Interviewer: The target is the DUF5105 domain-containing protein from Actinomycetota. Its sequence: MNKLAKLGTVLIALALAATVTGCSTAEQESEKASPSEVAPLYLEAMRGNVAGLKEYNPDTELTEEGVFGSANTSFLETLGVSATAEQEAQLTEAMLAGLSKVEYTIIDEQVDGENATVTVALRGLDLSSSLETQFATIGGRMTDDTDDKTVVAIVDKAWRKAPLVAEPTEVEMPFIAVSDGRWIADPQGTAAYSSAYVKLGG
The starting binder, an 82-residue minibinder: MTKEELFKKIVDIFAEKLNLSEEKRKKMLDLLRENIDPSNSKYAPAKIIVIGLRFSPGDLGPLKEVNKELRKLFKEYKEENQ

Folding the sequences together gives this model.
Amino acid sequence: MNKLAKLGTVLIALALAATVTGCSTAEQESEKASPSEVAPLYLEAMRGNVAGLKEYNPDTELTEEGVFGSANTSFLETLGVSATAEQEAQLTEAMLAGLSKVEYTIIDEQVDGENATVTVALRGLDLSSSLETQFATIGGRMTDDTDDKTVVAIVDKAWRKAPLVAEPTEVEMPFIAVSDGRWIADPQGTAAYSSAYVKLGG
Amino acid sequence: MTKEELFKKIVDIFAEKLNLSEEKRKKMLDLLRENIDPSNSKYAPAKIIVIGLRFSPGDLGPLKEVNKELRKLFKEYKEENQ
């Protein structure tokens, strides 16, 4: 992250110099961040820190409005539960609190022309285990008249108390060089790394 | 219907939607026996879906369909055992 911020500053200065002279110093492309330097922008967005990625790639799908606003709604529907707008906002806060704990390490980068792959070791949230724990703790004594509110509370605690998976998962982040010379994550490859942030199945 | 018949029907629903092997069907049945109180008709379907996550690669579509069938089945079970 710090390298990308420093590189961004240098790139801005070089771009200004290029527009003044109109010569080879406009070769902003030689100062463009490598796939390994870009990958943290995407990985941080999945932890709830979207601002850097949105500045870097405004067309990204990994925005707060697009990614996190509907995740809990879909999950509650799977459980057969509805939530108010206030409860959905509460669950989004819980989800972000959990996701902010996810750990990652960049371990390799391979570039092949206009394609690249960054390999990342991720320790995501074990949400499945957390859900089972909270259902066992809270759900065993609940009555039938407040079930939706109780299930929302269980999911809230499941996010906030989810442990990280014990062993890192190695995932690949594919990148494509676009026409302006930047590396951006291949949209077709988002599931390959985003699925490791939350363990929800077996 | 009996509690055991209910659990077998639940496993059949999951097996159809998730294409469960015979080994996974037996494992799920044991988990239901150990963890589910079917008299808690409001919470049991949600808790069963959470158990079902162990048998799914995280695809919520099939589990949403399972939940709909579980709600119908528990309504039937509750009416037969009142």

Designer: Every structure and outcome we discuss is computed; none has been measured in an experiment.

Interviewer: Start with K47→Q. What does K47 do beforehand?

Designer: It sits on the binder's helix 3, with its side chain against the target's F135. With Q47, the model is more likely to call the design a binder. Q47 still lies on F135, and nearby N40 now hydrogen-bonds to the backbone of the target's G139. A likely reason is that glutamine stays polar but brings no charge to a greasy neighbor. Q47 joins the parent sequence.

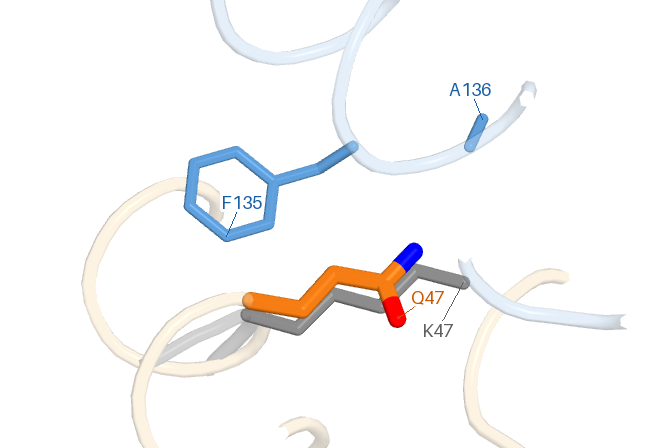
Close-up of K47→Q near target residues F135 and A136, with the old side chain gray, the new one orange and the target blue. Dashes in these pictures mark polar contacts in a single prediction; only those that persist from model to model count as bonds in the text.

Interviewer: Next is L53→M, also on helix 3. What is L53 touching?

Designer: The target's F75 and L200, while its backbone hydrogen-bonds with the backbone of G202. Predicted binding is weaker with methionine. M53 keeps F75 but loses both L200 and the G202 hydrogen bond. Methionine is greasy too, so its longer, more flexible shape may be what suits this spot less. L53 stays.

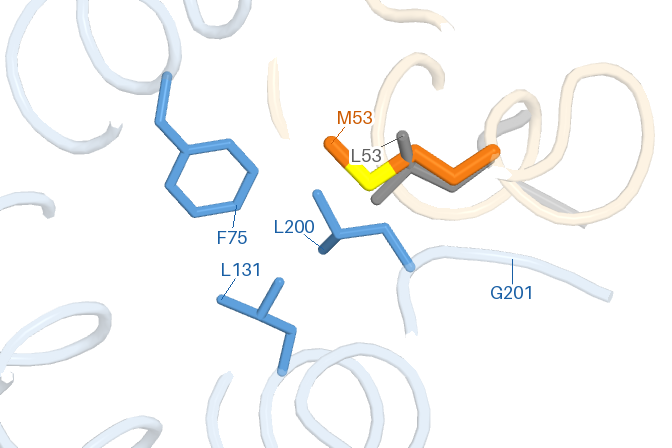
Close-up of L53→M near target residues F75, L131, L200 and G201.

Interviewer: Back to position 47, now Q47→L. The glutamine rests on F135. What does leucine do?

Designer: It is expected to reduce affinity by a large margin. L47 still touches F135, so contact alone doesn't decide the matter. N40 loses its hydrogen bond to G139's backbone. Perhaps this position needs a polar group as well as contact with the ring. The parent sequence keeps Q47.

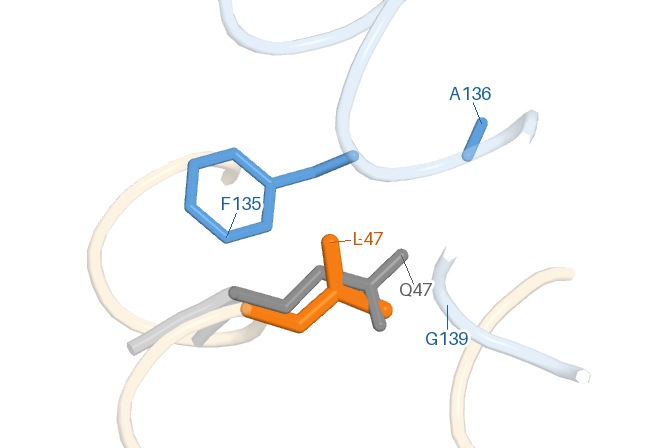
Close-up of Q47→L near target residues F135, A136 and G139.

Interviewer: And Y43→N, one turn earlier on the same helix?

Designer: Y43 lies against the target's M142 and T146. The asparagine variant is less likely to bind, by the model. N43 does hydrogen-bond to G139's backbone, but it gives up both of those contacts, and N40 leaves M142 too. The probable cause is size: asparagine is much smaller than tyrosine and has no ring. Y43 is retained.

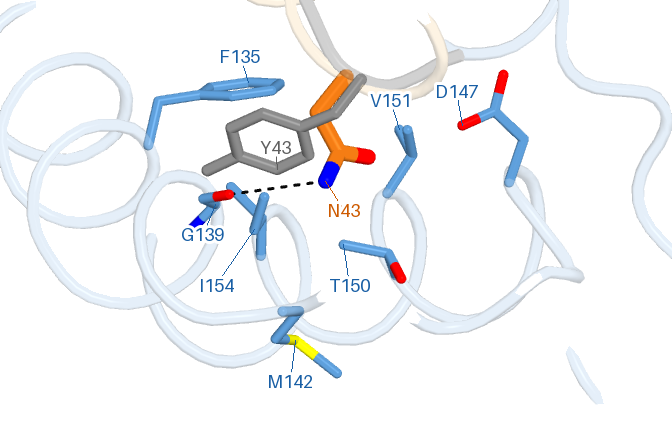
Close-up of Y43→N near target residues F135, G139, M142, D147, T150, V151 and I154.

Interviewer: What about N19→D, in a loop?

Designer: N19 has no steady contact with the target. Predicted binding is essentially unchanged, and D19 touches nothing either. A new negative charge out there probably has little on the target to act on. The parent sequence is left as it was.

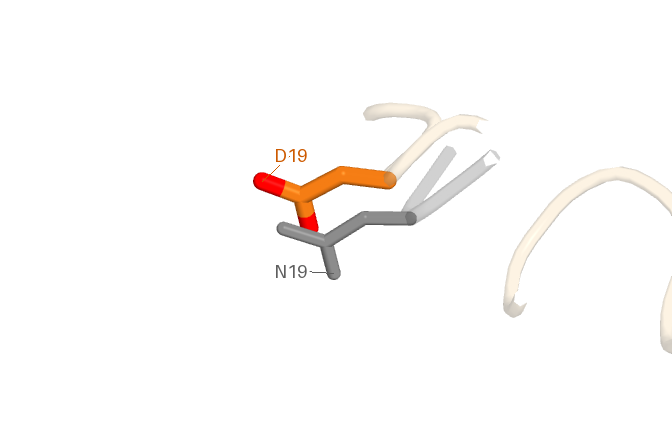
Close-up of N19→D, where no target residue is close enough to be drawn.

Interviewer: I49→L swaps one greasy residue for another. Where does I49 sit?

Designer: On helix 3, against the target's L79. The replacement is predicted to destabilize the complex strongly. The model no longer settles on a trustworthy placement, so there are no new contacts to interpret. Size and greasiness barely differ, which leaves side-chain shape as a possible cause. I49 remains.

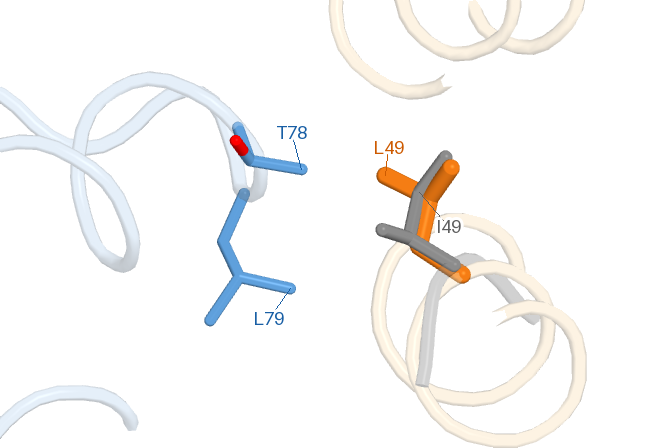
Close-up of I49→L near target residues T78 and L79.

Interviewer: Now three together: N40→Q/L60→Y/K78→M. What are the old residues doing?

Designer: N40 hydrogen-bonds to G139's backbone and touches M142. L60, on helix 4, covers the target's S74 and F75. K78 forms a salt bridge with D144. As a set, the replacements leave predicted binding about level. Q40 only grazes M142, and M78 loses the salt bridge, but Y60 reaches F75, T78 and L200. Gains and losses may offset each other, though this variant can't separate them. None is carried forward.

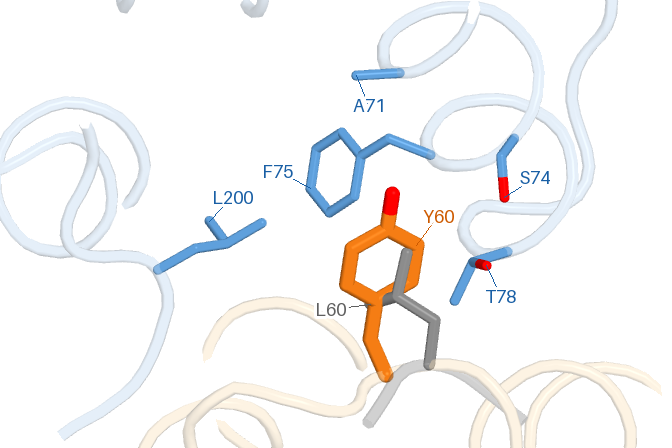
Close-up of L60→Y near target residues A71, S74, F75, T78 and L200.

Interviewer: Another set: K27→E/N35→F/E79→K. Do any of those three touch the target?

Designer: Not steadily. Together, they are expected to enhance affinity. F35 now rests on the target's A136, while E27 and K79 still reach nothing. N40 and S41 lose their contacts, and S56 pairs with G202 backbone to backbone. The greasy F35 contact may help, but the set doesn't show which replacement matters. All three enter the parent sequence.

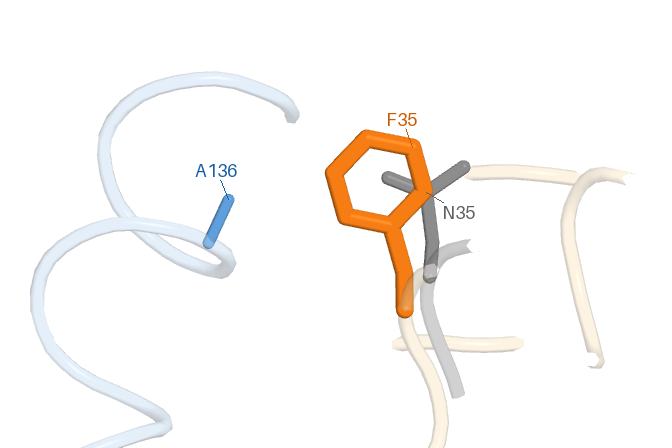
Close-up of N35→F near target residue A136.

Interviewer: With those in place, Q47→E is tried. The glutamine is still on F135?

Designer: Yes, and predicted binding is weaker with glutamate. E47 touches both F135 and M142, yet F35 comes off A136 and Y43 loses its contacts with F135. Glutamate is close to glutamine in size, so its negative charge beside a greasy ring is the likely problem. Q47 stays.

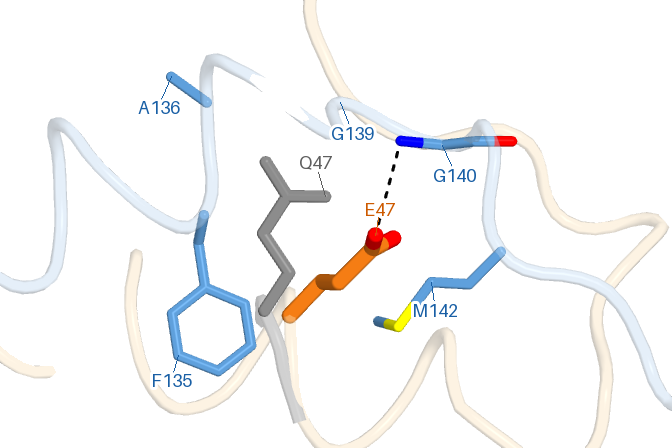
Close-up of Q47→E near target residues F135, A136, G139, G140 and M142.

Interviewer: And L60→I, by itself?

Designer: In this parent, L60 lies on F75 and T78. The isoleucine variant is less likely to bind, by the model. I60 touches L200 instead, and F35 again leaves A136. Both residues are equally greasy, so isoleucine's branching close to the backbone may fit less well. L60 is kept.

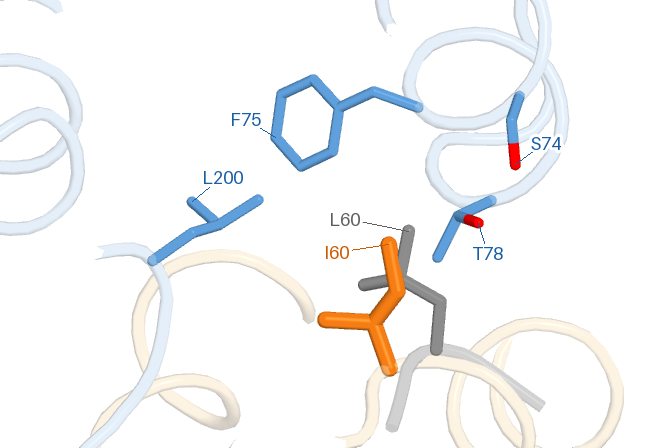
Close-up of L60→I near target residues S74, F75, T78 and L200.

Interviewer: I51→Y is on helix 3. What does I51 contribute?

Designer: No steady contact with the target. The replacement is predicted to stabilize the complex. Y51 reaches E132, although F35 loses A136 and S56 loses its pairing with G202. Tyrosine's size probably lets it cover a target residue that isoleucine leaves alone. Y51 becomes part of the parent sequence.

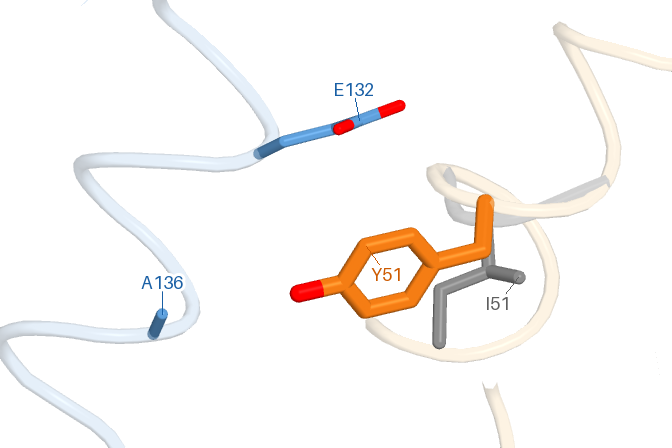
Close-up of I51→Y near target residues E132 and A136.

Interviewer: Then Q47→S/L63→Y/K64→S. What is at stake?

Designer: Q47 covers F135, L63 only brushes T78, and K64 touches E77 and T78 and holds a salt bridge with E77. The combined variant is expected to reduce affinity severely. S47 still meets F135 and hydrogen-bonds to M142's backbone, Y63 merely grazes T78, and S64 loses the salt bridge. Losing that charge pair is a plausible cost, but the three effects can't be untangled. The parent sequence is unchanged.

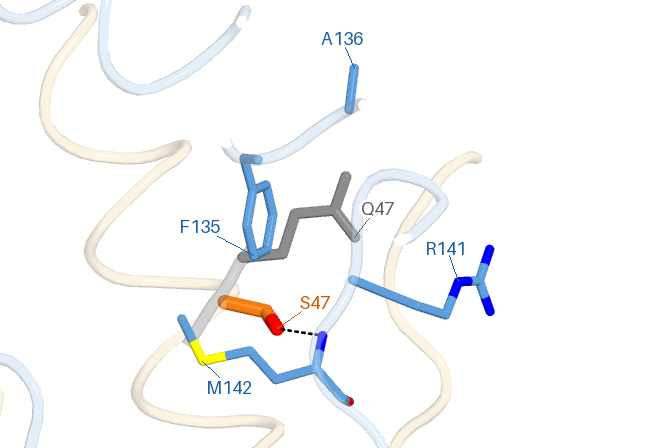
Close-up of Q47→S near target residues F135, A136, R141 and M142.

Interviewer: Next, A46→G/G58→N/L60→A?

Designer: A46 rests on F135, G58 just grazes L200, and L60 covers S74, F75 and T78. Predicted binding is weaker for this trio. The binder shifts on the target: G46 makes only light contact with T78 and L79, while N58 and A60 have no steady contact. Trimming two greasy side chains probably removes useful surface, though no single replacement can be blamed. All three are dropped.

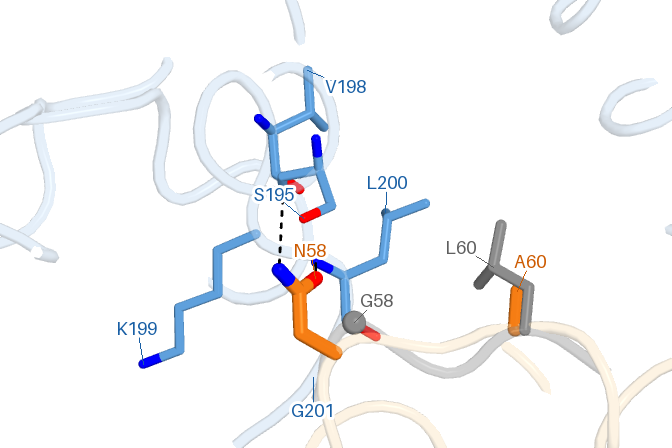
Close-up of L60→A and G58→N near target residues S195, V198, K199, L200 and G201, with the old binder laid onto the new pose.

Interviewer: L63→H changes the residue that only brushes T78. Does it matter?

Designer: By the model, the histidine variant is less likely to bind. H63 touches T78 just as lightly, so its own contact doesn't explain the drop. Nearby, L60 loses S74 and N67 loses its hydrogen bond to L79's backbone. Histidine's greater polarity may disturb the binder's helix 4. L63 stays.

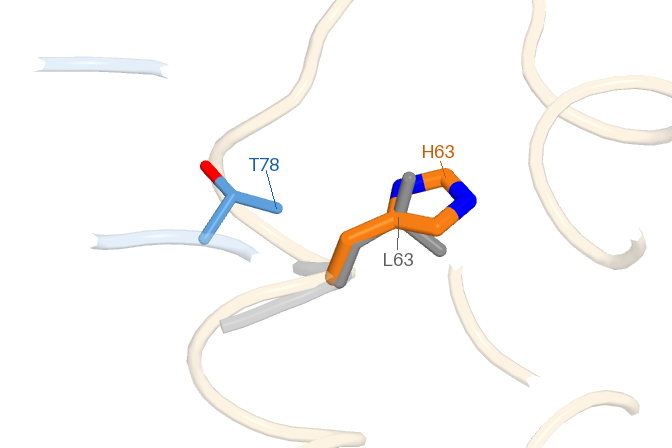
Close-up of L63→H near target residue T78.

Interviewer: Another trio: A46→V/L53→S/R71→P. What do the originals do?

Designer: A46 lies on F135. L53 covers F75 and L200 and pairs with G202 through its backbone. R71, on helix 4, touches G80 and hydrogen-bonds to its backbone. This variant is predicted to destabilize the complex badly. V46 meets both L79 and F135, but S53 has only faint contacts and P71 has none. Serine is small and polar, and proline tends to break helices, so either could hurt; the trio doesn't say which does. The parent sequence stands.

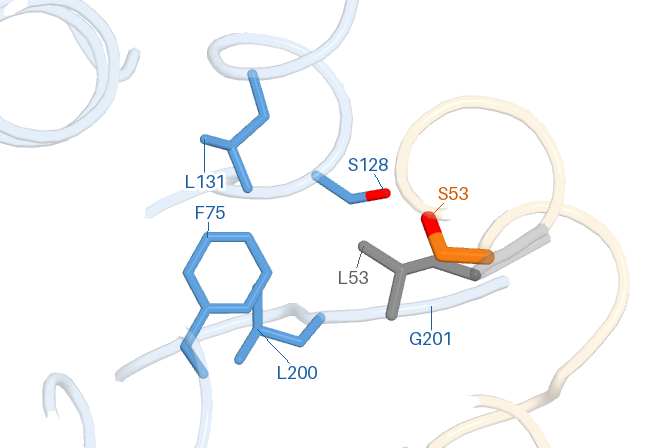
Close-up of L53→S near target residues F75, S128, L131, L200 and G201.

Interviewer: L60→I comes up again, now with Y51 present. L60 covers S74, F75 and T78. Is the answer different?

Designer: No, predicted binding is again weaker. I60 has only slight contact with S74 and T78 and none with F75, and N67 loses its hydrogen bond to L79's backbone. Side-chain shape remains the likeliest reason. L60 is kept once more.

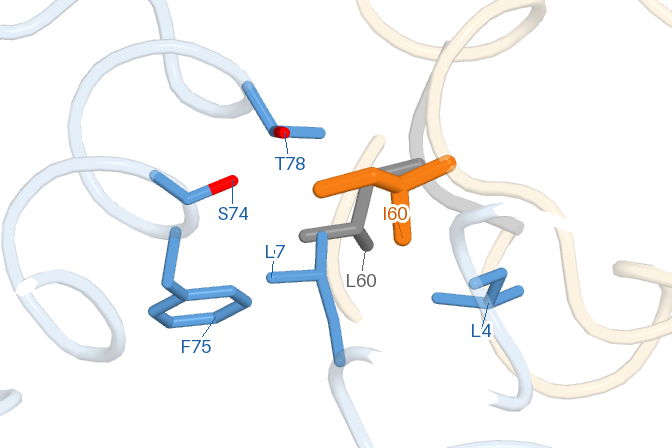
Close-up of L60→I near target residues L4, L7, S74, F75 and T78.

Interviewer: And Y43→G?

Designer: Y43 now touches F135, G139, M142, T146 and I154, and its side chain hydrogen-bonds to the backbones of F135 and G139. Glycine is expected to reduce affinity. G43 only skims G139 and M142. With no side chain, it can't replace the ring or the hydrogen bonds. Y43 remains.

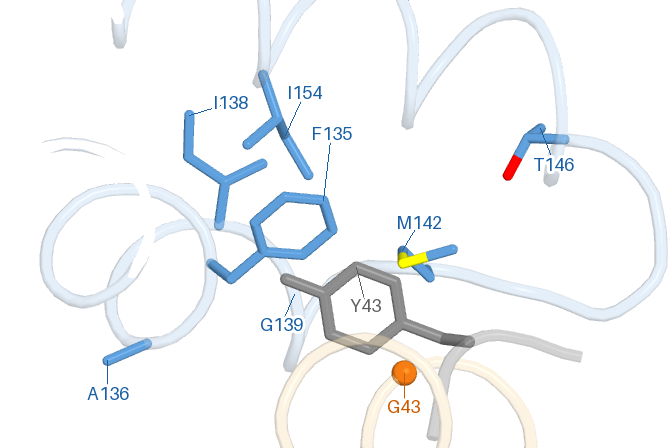
Close-up of Y43→G near target residues F135, A136, I138, G139, M142, T146 and I154.

Interviewer: What about L63→N, at the position that grazes T78?

Designer: Predicted binding is far weaker. N63 grazes T78 as before, so direct contact again explains little. L60 loses S74, and N67 loses L79's backbone. A polar residue may simply suit this part of helix 4 poorly. L63 stays.

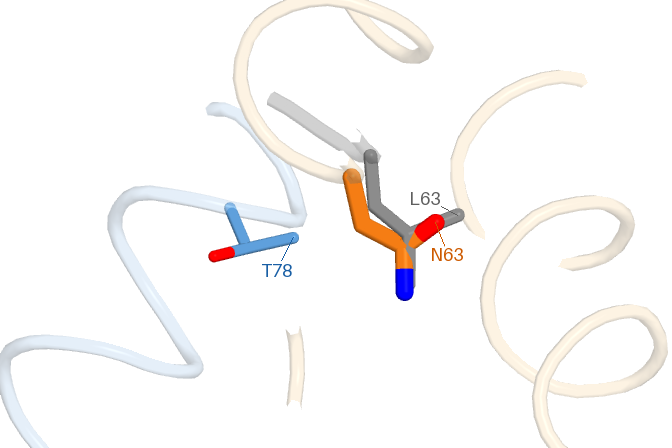
Close-up of L63→N near target residue T78.

Interviewer: Which design is the overall best, then?

Designer: The parent sequence after I51→Y, carrying K47→Q, K27→E/N35→F/E79→K and I51→Y. Its predicted binding is far stronger than the starting design's. The final sequence: MTKEELFKKIVDIFAEKLNLSEEKRKEMLDLLREFIDPSNSKYAPAQIIVYGLRFSPGDLGPLKEVNKELRKLFKEYKKENQ

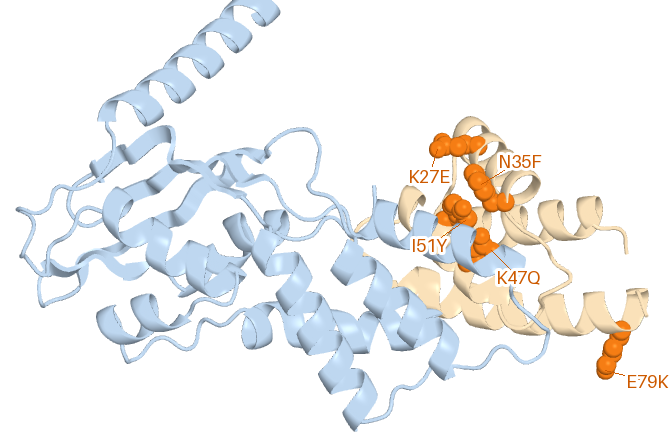
The whole final complex, with the target pale blue, the binder pale orange and the side chains that differ from the start shown as orange spheres.

Interviewer: So what does this target want from a binder?

Designer: The predictions favor a greasy helix 3 with polar groups at chosen points. Y43 should stay a large aromatic that can also hydrogen-bond; asparagine and glycine both fall short. Position 47, over F135, favors neutral, polar glutamine over lysine, leucine or glutamate. I49 and L53 look sensitive even to greasy substitutes, and tyrosine at 51 helps by reaching E132.

On helix 4, leucine at 60 is preferred to isoleucine, while tyrosine there is tolerated only within a mixed set. L63 should stay greasy, though its contacts don't show why. K64 and R54 offer positive charges to E77 and E132, and R71 reaches G80's backbone. Those roles are less certain: K64 and R71 change only alongside other residues, and R54 never does.

What to avoid is charge or pure grease at 47, a lost ring at 43, and polar residues at 63. F35 is promising but unproven, since it arrives with two other replacements and its contact with A136 comes and goes.